The target is a GNAT family N-acetyltransferase from Myxococcota, or perhaps one domain of it; enzymes of this family move an acetyl group from acetyl-CoA onto another molecule.

Target sequence: MNATPQVTEIGAGDMGLQAAFCDFIPQVFGRADFRRWCQWGEWTDDYRAYAVLEEGRVVANTAVMRMRLLVEGREVEAWQLGAVGCVPSHRGRGLSRVVMDAALDACGDAPMLLFANPRVLQYYPRFGFQPCKQTLFAAAYEAWPEGPLAPRLDLEDAAVRAGLSALSNEGIPVTERFGARGYSTAASWHMANGFARPLSRLGDDAWISAGVEGDTLYIDDIFAREPFDLRAWVPRLIDRPIRTVHFGFTPERWWPEAAEAGEDLEAFLFVRGLSLSREPHGFPVLART

The site is formed by two loop stretches, Trp144 to Leu149 and Asp239 to Pro241. It offers an aromatic ring (Trp144), greasy prolines and a leucine, two acids (Glu146 and Asp239) and one base (Arg240). The binder is an 82-residue miniprotein that meets the site mainly with its first four strands and nearby loops.

Starting binder sequence: MKELKVKVIKHKGKWYYDVDDRFFFLVKIDGEEYLYNPSTDEYFYATNVSEDGLTARSLSDPDDGFTVERNEDGDTYSAYQL

Predicted structure:
């Protein structure tokens, strides 16, 4: 019984193992829940978990999600690490290293990124990851409601999920500085957990995740086939006056006048095999795992 | 009579009413005036509408209504549940 613990790959269609993964998550992450996301069929071939199981239960995990990145307008295939952890009862046995090594071996020399838990920022440099600042962007902008809110979309509707997937895969990237395409599964995960702002339909082929808090409109993401006049829609996205717009991404396309609003002190990005611009940027919040 | 928190604002020729943390704006439809809440997509029928205030009643809940009256200082308003 002295062998290295066996690592099991959990993929799309591994329903029993996915259930064990879902049981693991709240033991490590608290408020996160993958069950609704799995029920929606959003665990696709782009998502893989590398887990140690003991007595049929997942006790340690590192997962990866295939990413189609945009880095200064260039397309880069990469992997994003997520769901990294070990249940409290099994910590201190080297299991986190075992599952991390398996995940990294599976990804080979491919570029990688992750957003770290602030309690473990020193873990990832051991594997060749380097920290990268993320910048917040905002604009001073006074606006008042001018009609009914843009229609809300509900991801419980499978047609809405299919539409989000189509827009994410086929639409323009929300940012080309440091962004992605085809991440509707990550976005739907945030929406399944209630972590994303409401999704609204703007005209024919544009959707937006946005909401008002205080006197600020927060725009988490835009899923659109073509550019459009975002400012013209603001009065239909707010239910009370605002004085500020905040962006969950680098807004060079959507609001080039936006200013840097400081370093994002809650985003602990690490990259490996990626050369990111030294110019300020923010990776889309709904693409983060 | 229960007093409600209220703020009344005129901005670019339009009237806005924030009553008990519900935000409305005044609209006119077919010659009749309403307060519209964009958060809930609800209309309240408005009567006696002027710079000095209004009375508003929900079209869907007969127990939900209020008055808004301009105070003597001319700059602030008071509101009361009907």

Structures and binding effects alike are a prediction model's reasonable guesses; nothing here was measured. Each step altered the best design so far, called the incumbent, which at first was the starting design.

Step 1 put glutamine in place of Ile9, a strand 1 residue of the binder that packed against the target's Trp144. The replacement brought a predicted gain, and the new design became the incumbent. Gln9 still packed against Trp144, so the contact list explains little; perhaps a polar side chain simply suited this exposed edge better.

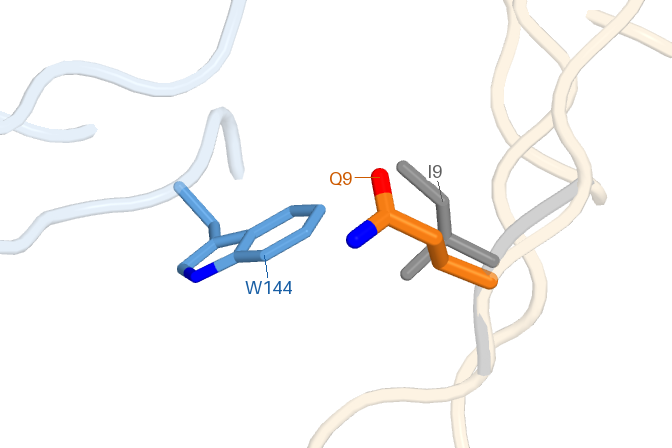
Glutamine (orange) in place of the binder's Ile9 (gray), with the target's Trp144 in blue. These views use one predicted model apiece and draw its polar contacts as dashes; a bond that most other predictions lack is treated as absent in the text.

Step 2 combined phenylalanine in place of Pro38, a loop residue resting against the target's Asp239, with tyrosine in place of Glu69, a strand 7 residue without steady target contact. The pair ranked far lower than the incumbent, which stayed. The model found no dependable placement for this binder, so its contacts could not be read and the loss could not be assigned.

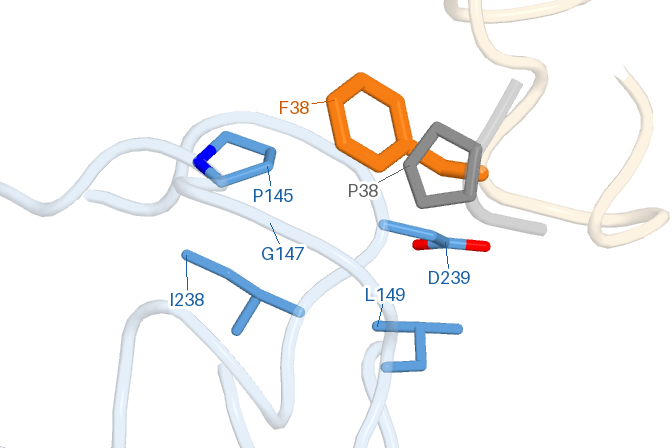
Phenylalanine in place of the binder's Pro38, near the target's Pro145, Gly147, Leu149, Ile238 and Asp239.

Step 3 made three replacements: arginine in place of Phe25, tyrosine in place of Glu69 and aspartate in place of Gly74. Phe25, on strand 3, had covered the target's Pro145, Glu146 and Gly147; the other two had no steady contact. The calculation strongly disfavored the trio, and the incumbent stayed. Arg25 only grazed the three target residues, and Tyr69 and Asp74 still made no steady contact. The likely reason is that a greasy patch lost its aromatic cover.

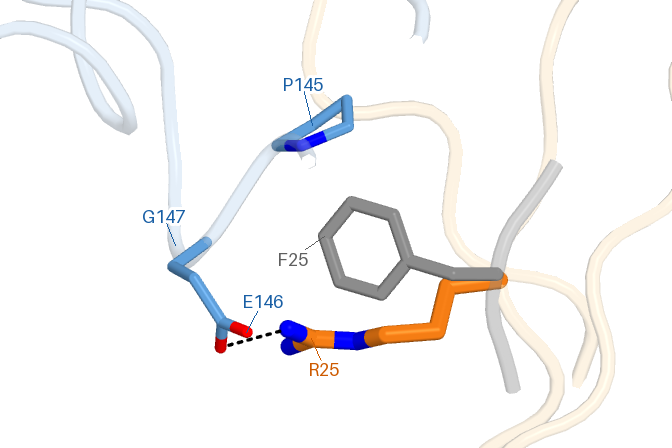
Arginine in place of the binder's Phe25, beside the target's Pro145, Glu146 and Gly147.

Step 4 put glycine in place of Asp21, a loop residue lying at the margin of the target's Arg240. Predicted binding was essentially unchanged, and the incumbent stayed. Gly21 sat just as loosely near Arg240, which suggests that the aspartate side chain had contributed little.

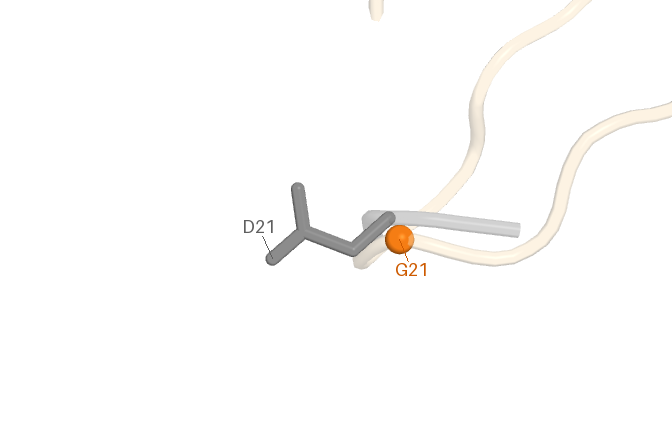
Glycine in place of the binder's Asp21, with no target residue close enough to be drawn.

Step 5 returned isoleucine in place of Gln9, which packed on Trp144, and put serine in place of Asp18, a strand 2 residue holding a salt bridge with the target's Arg240. The double replacement was predicted to weaken binding greatly, so the incumbent stayed. Ile9 kept its packing, but Ser18 had no steady contact. Undoing step 1 probably cost something; the loss of a charge pair, which uncharged serine cannot replace, probably added to it.

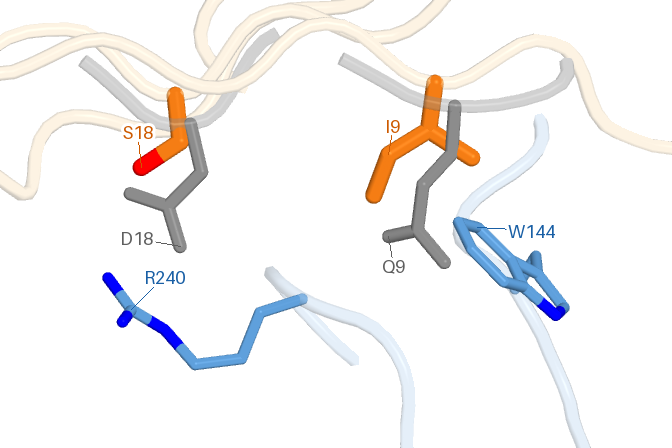
Isoleucine in place of the binder's Gln9 and serine in place of Asp18, with the target's Trp144 and Arg240.

Step 6 paired tyrosine in place of Phe25, which covered Pro145, Glu146 and Gly147, with alanine in place of Pro38, which touched Asp239. This design was predicted to bind worse, and the incumbent stayed. Tyr25 packed on Pro145 and Gly147 and its side chain hydrogen-bonded to Gly147's backbone, Ala38 reached Leu149 and Asp239, and the binder's Tyr16 gained Pro145. Yet Asp18 lost its salt bridge with Arg240, which may have outweighed these additions.

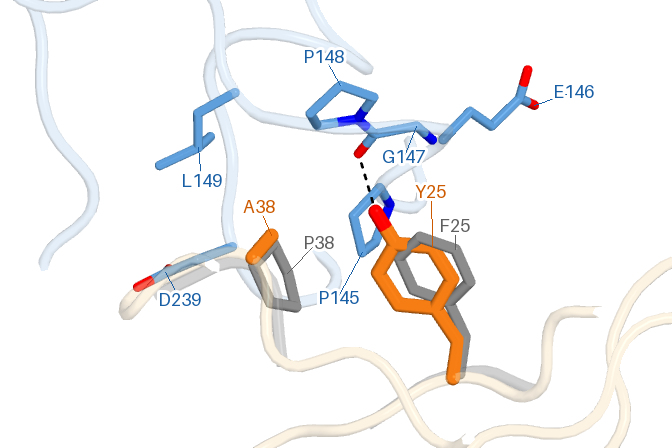
Tyrosine in place of the binder's Phe25 and alanine in place of Pro38, near the target's Pro145, Glu146, Gly147, Pro148, Leu149 and Asp239.

Step 7 put asparagine in place of Tyr16, a strand 2 residue packed on Trp144, and valine in place of Pro38, still against Asp239. A large predicted loss followed, and the incumbent stayed. No trustworthy arrangement of the complex emerged. Asparagine has no ring to lay against Trp144, a plausible cause, though valine's share is unknown.

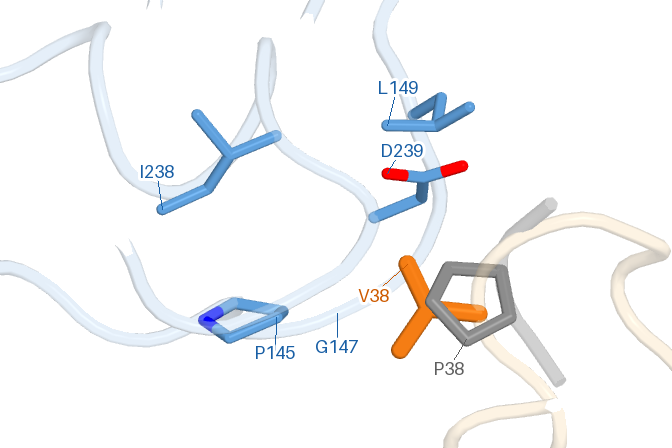
Valine in place of the binder's Pro38, near the target's Pro145, Gly147, Leu149, Ile238 and Asp239.

Step 8 tried phenylalanine in place of Pro38 alone, again starting from a proline that touched only Asp239. It ranked far lower, and the incumbent stayed. Phe38 packed on Pro145, Gly147 and Asp239, and Asp21 gained a hydrogen bond from its own backbone to Arg240, but Phe25 lost all its contacts with Pro145, Glu146 and Gly147. Two bulky rings were probably competing for one patch.

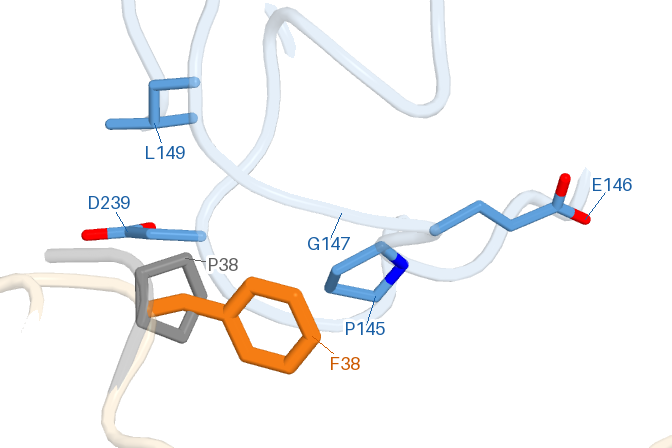
Phenylalanine in place of the binder's Pro38, near the target's Pro145, Glu146, Gly147, Leu149 and Asp239.

Step 9 joined arginine in place of Phe25, the ring over Pro145, Glu146 and Gly147, to phenylalanine in place of Pro38, the neighbor of Asp239. The calculation favored this pair, which became the incumbent. Phe38 now packed on Pro145, Glu146, Gly147 and Asp239, while Arg25 just brushed Pro145 and Glu146. Asp21's backbone again bonded to Arg240, though Tyr36 lost Pro148. Presumably one ring took over the patch once the other was gone.

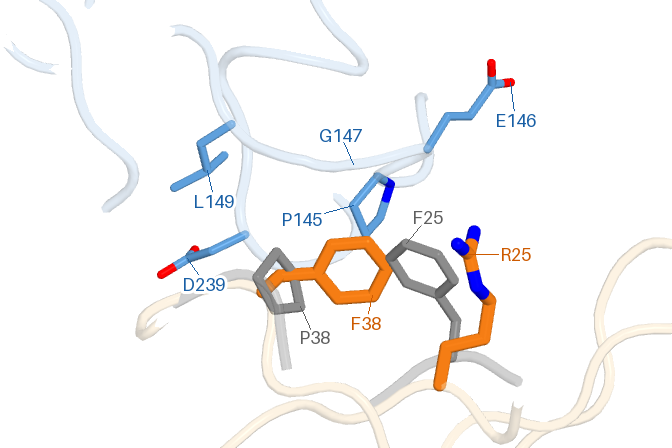
Phenylalanine in place of the binder's Pro38 and arginine in place of Phe25, near the target's Pro145, Glu146, Gly147, Leu149 and Asp239.

Step 10 put arginine in place of Asp18, the salt-bridge partner of Arg240, and serine in place of Phe38, which covered Pro145, Glu146, Gly147 and Asp239. Binding was predicted to be far weaker, and the incumbent stayed. The modelled pose was too uncertain to interpret. Placing a positive charge near Arg240 would be expected to repel, and serine is too small to replace the ring; either could have contributed.

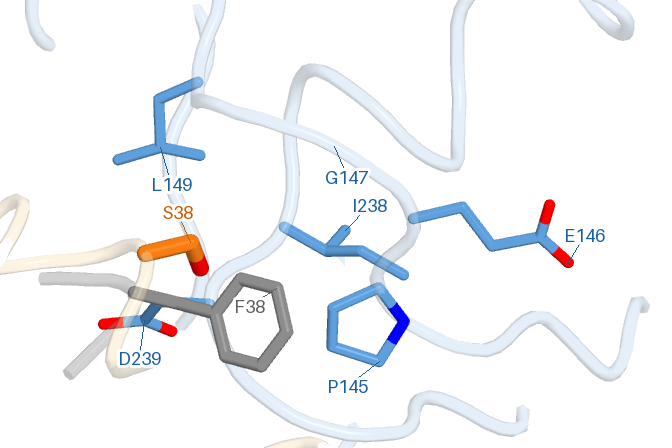
Serine in place of the binder's Phe38, near the target's Pro145, Glu146, Gly147, Leu149, Ile238 and Asp239.

Step 11 made three replacements: glutamate in place of Gln9, which packed on Trp144; proline in place of Phe38, the ring over Pro145, Glu146, Gly147 and Asp239; and asparagine in place of Asp41, a strand 5 residue at the fringe of Pro148. The trio ranked far lower, leaving the incumbent in place. Again no reliable contacts could be read. With Arg25 present, removing Phe38 left neither position aromatic, a likely part of the problem.

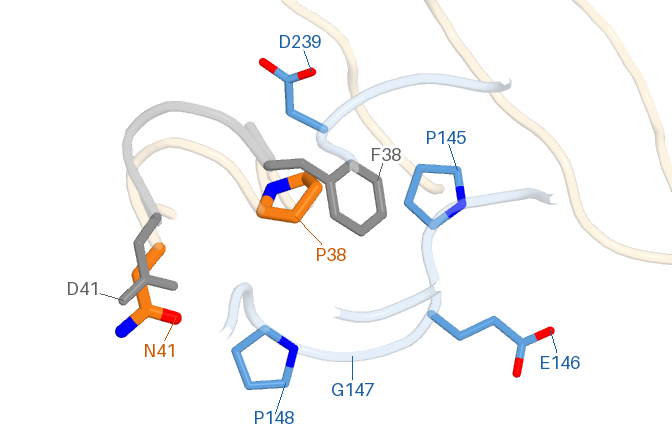
Proline in place of the binder's Phe38 and asparagine in place of Asp41, near the target's Pro145, Glu146, Gly147, Pro148 and Asp239.

Step 12 put leucine in place of Asn37 on strand 4, phenylalanine in place of Leu54 on strand 6 and serine in place of Pro62 in a loop. None of the old residues steadily touched the target. Together they were predicted to strengthen binding, and the design became the incumbent. The new residues made no steady contact either. Elsewhere, Arg25's side chain gained a hydrogen bond to Glu146's backbone and Phe23 gained Asp239, while His11 and Ser39 lost hydrogen bonds to Trp144 and Asp239. The contacts do not show why the trade paid off, or which replacement mattered.

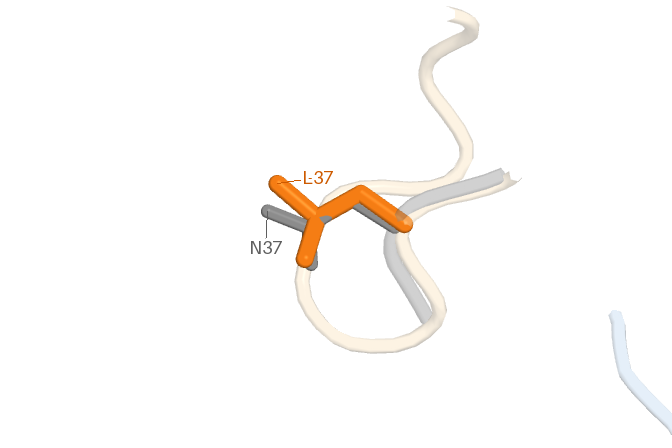
Leucine in place of the binder's Asn37, with no target residue close enough to be drawn.

Step 13 put glutamate in place of Asp18, the partner of Arg240, and phenylalanine in place of Asp41, near Pro148. The result was a large predicted loss, and the incumbent stayed. Glu18 kept the salt bridge and Phe41 packed on Leu149, but Arg25 lost its bond to Glu146, Phe38 lost Gly147 and Ser39 lost Asp239. The bulk of Phe41 may have disturbed its surroundings, though the two replacements were not separated.

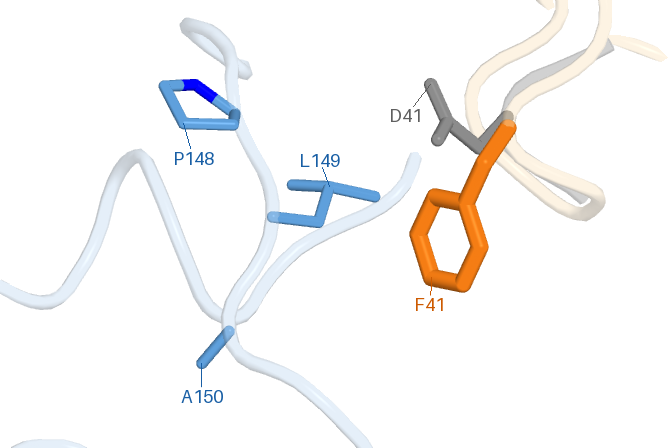
Phenylalanine in place of the binder's Asp41, near the target's Pro148, Leu149 and Ala150.

Step 14 put leucine in place of Phe23, a strand 3 residue packed on Trp144, Pro145, Asp239, Arg240 and Pro241, and phenylalanine in place of Ser39, a loop residue against Asp239. This design was predicted to bind far worse, and the incumbent stayed. The model gave no settled pose. Leucine lacks the ring that had sat among these residues, and phenylalanine is much bulkier than serine; either may have hurt.

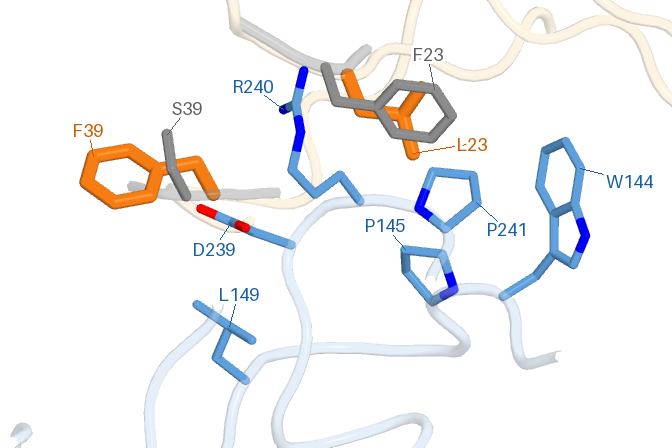
Leucine in place of the binder's Phe23 and phenylalanine in place of Ser39, near the target's Trp144, Pro145, Leu149, Asp239, Arg240 and Pro241.

The best design overall was the one from step 12, carrying Gln9, Arg25, Leu37, Phe38, Phe54 and Ser62. It ranked far higher than the starting design.

Final binder sequence: MKELKVKVQKHKGKWYYDVDDRFFRLVKIDGEEYLYLFSTDEYFYATNVSEDGFTARSLSDSDDGFTVERNEDGDTYSAYQL

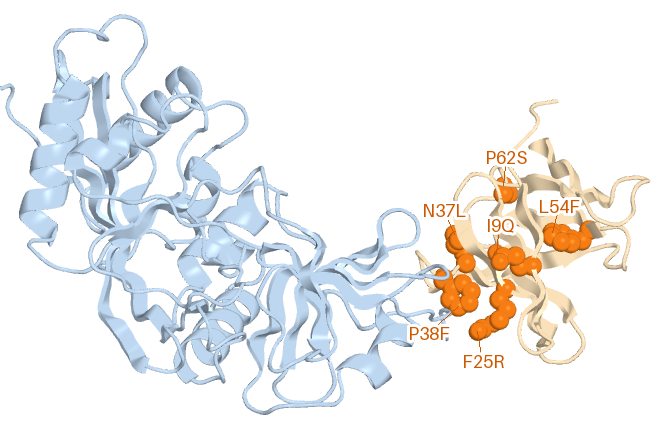
The whole final complex, with the target in pale blue, the binder in pale orange and the side chains that differ from the start as orange spheres.

What does this target want from a binder? The predictions favor a ring at position 23, among Trp144, Pro145 and the Asp239 to Pro241 loop, and Tyr16 against Trp144, though both were tested only alongside other replacements. At position 9, glutamine was favored over isoleucine. Position 18 seems to want an acid facing Arg240: designs with serine or arginine there fared badly, always in company, and glutamate kept the salt bridge within a design that still lost, so aspartate is the safer choice.

Positions 25 and 38 are best chosen together. Phenylalanine at 38 was favored with arginine at 25, but strongly disfavored with phenylalanine at 25. The patch around Pro145 and Gly147 appears to want one large ring, not two and not none. Position 21 tolerated glycine. Small Ser39 and acidic Asp41 are best left alone, since bulkier phenylalanine at either appeared only in losing combinations. The gain from positions 37, 54 and 62 belongs to the set, and its cause remains open.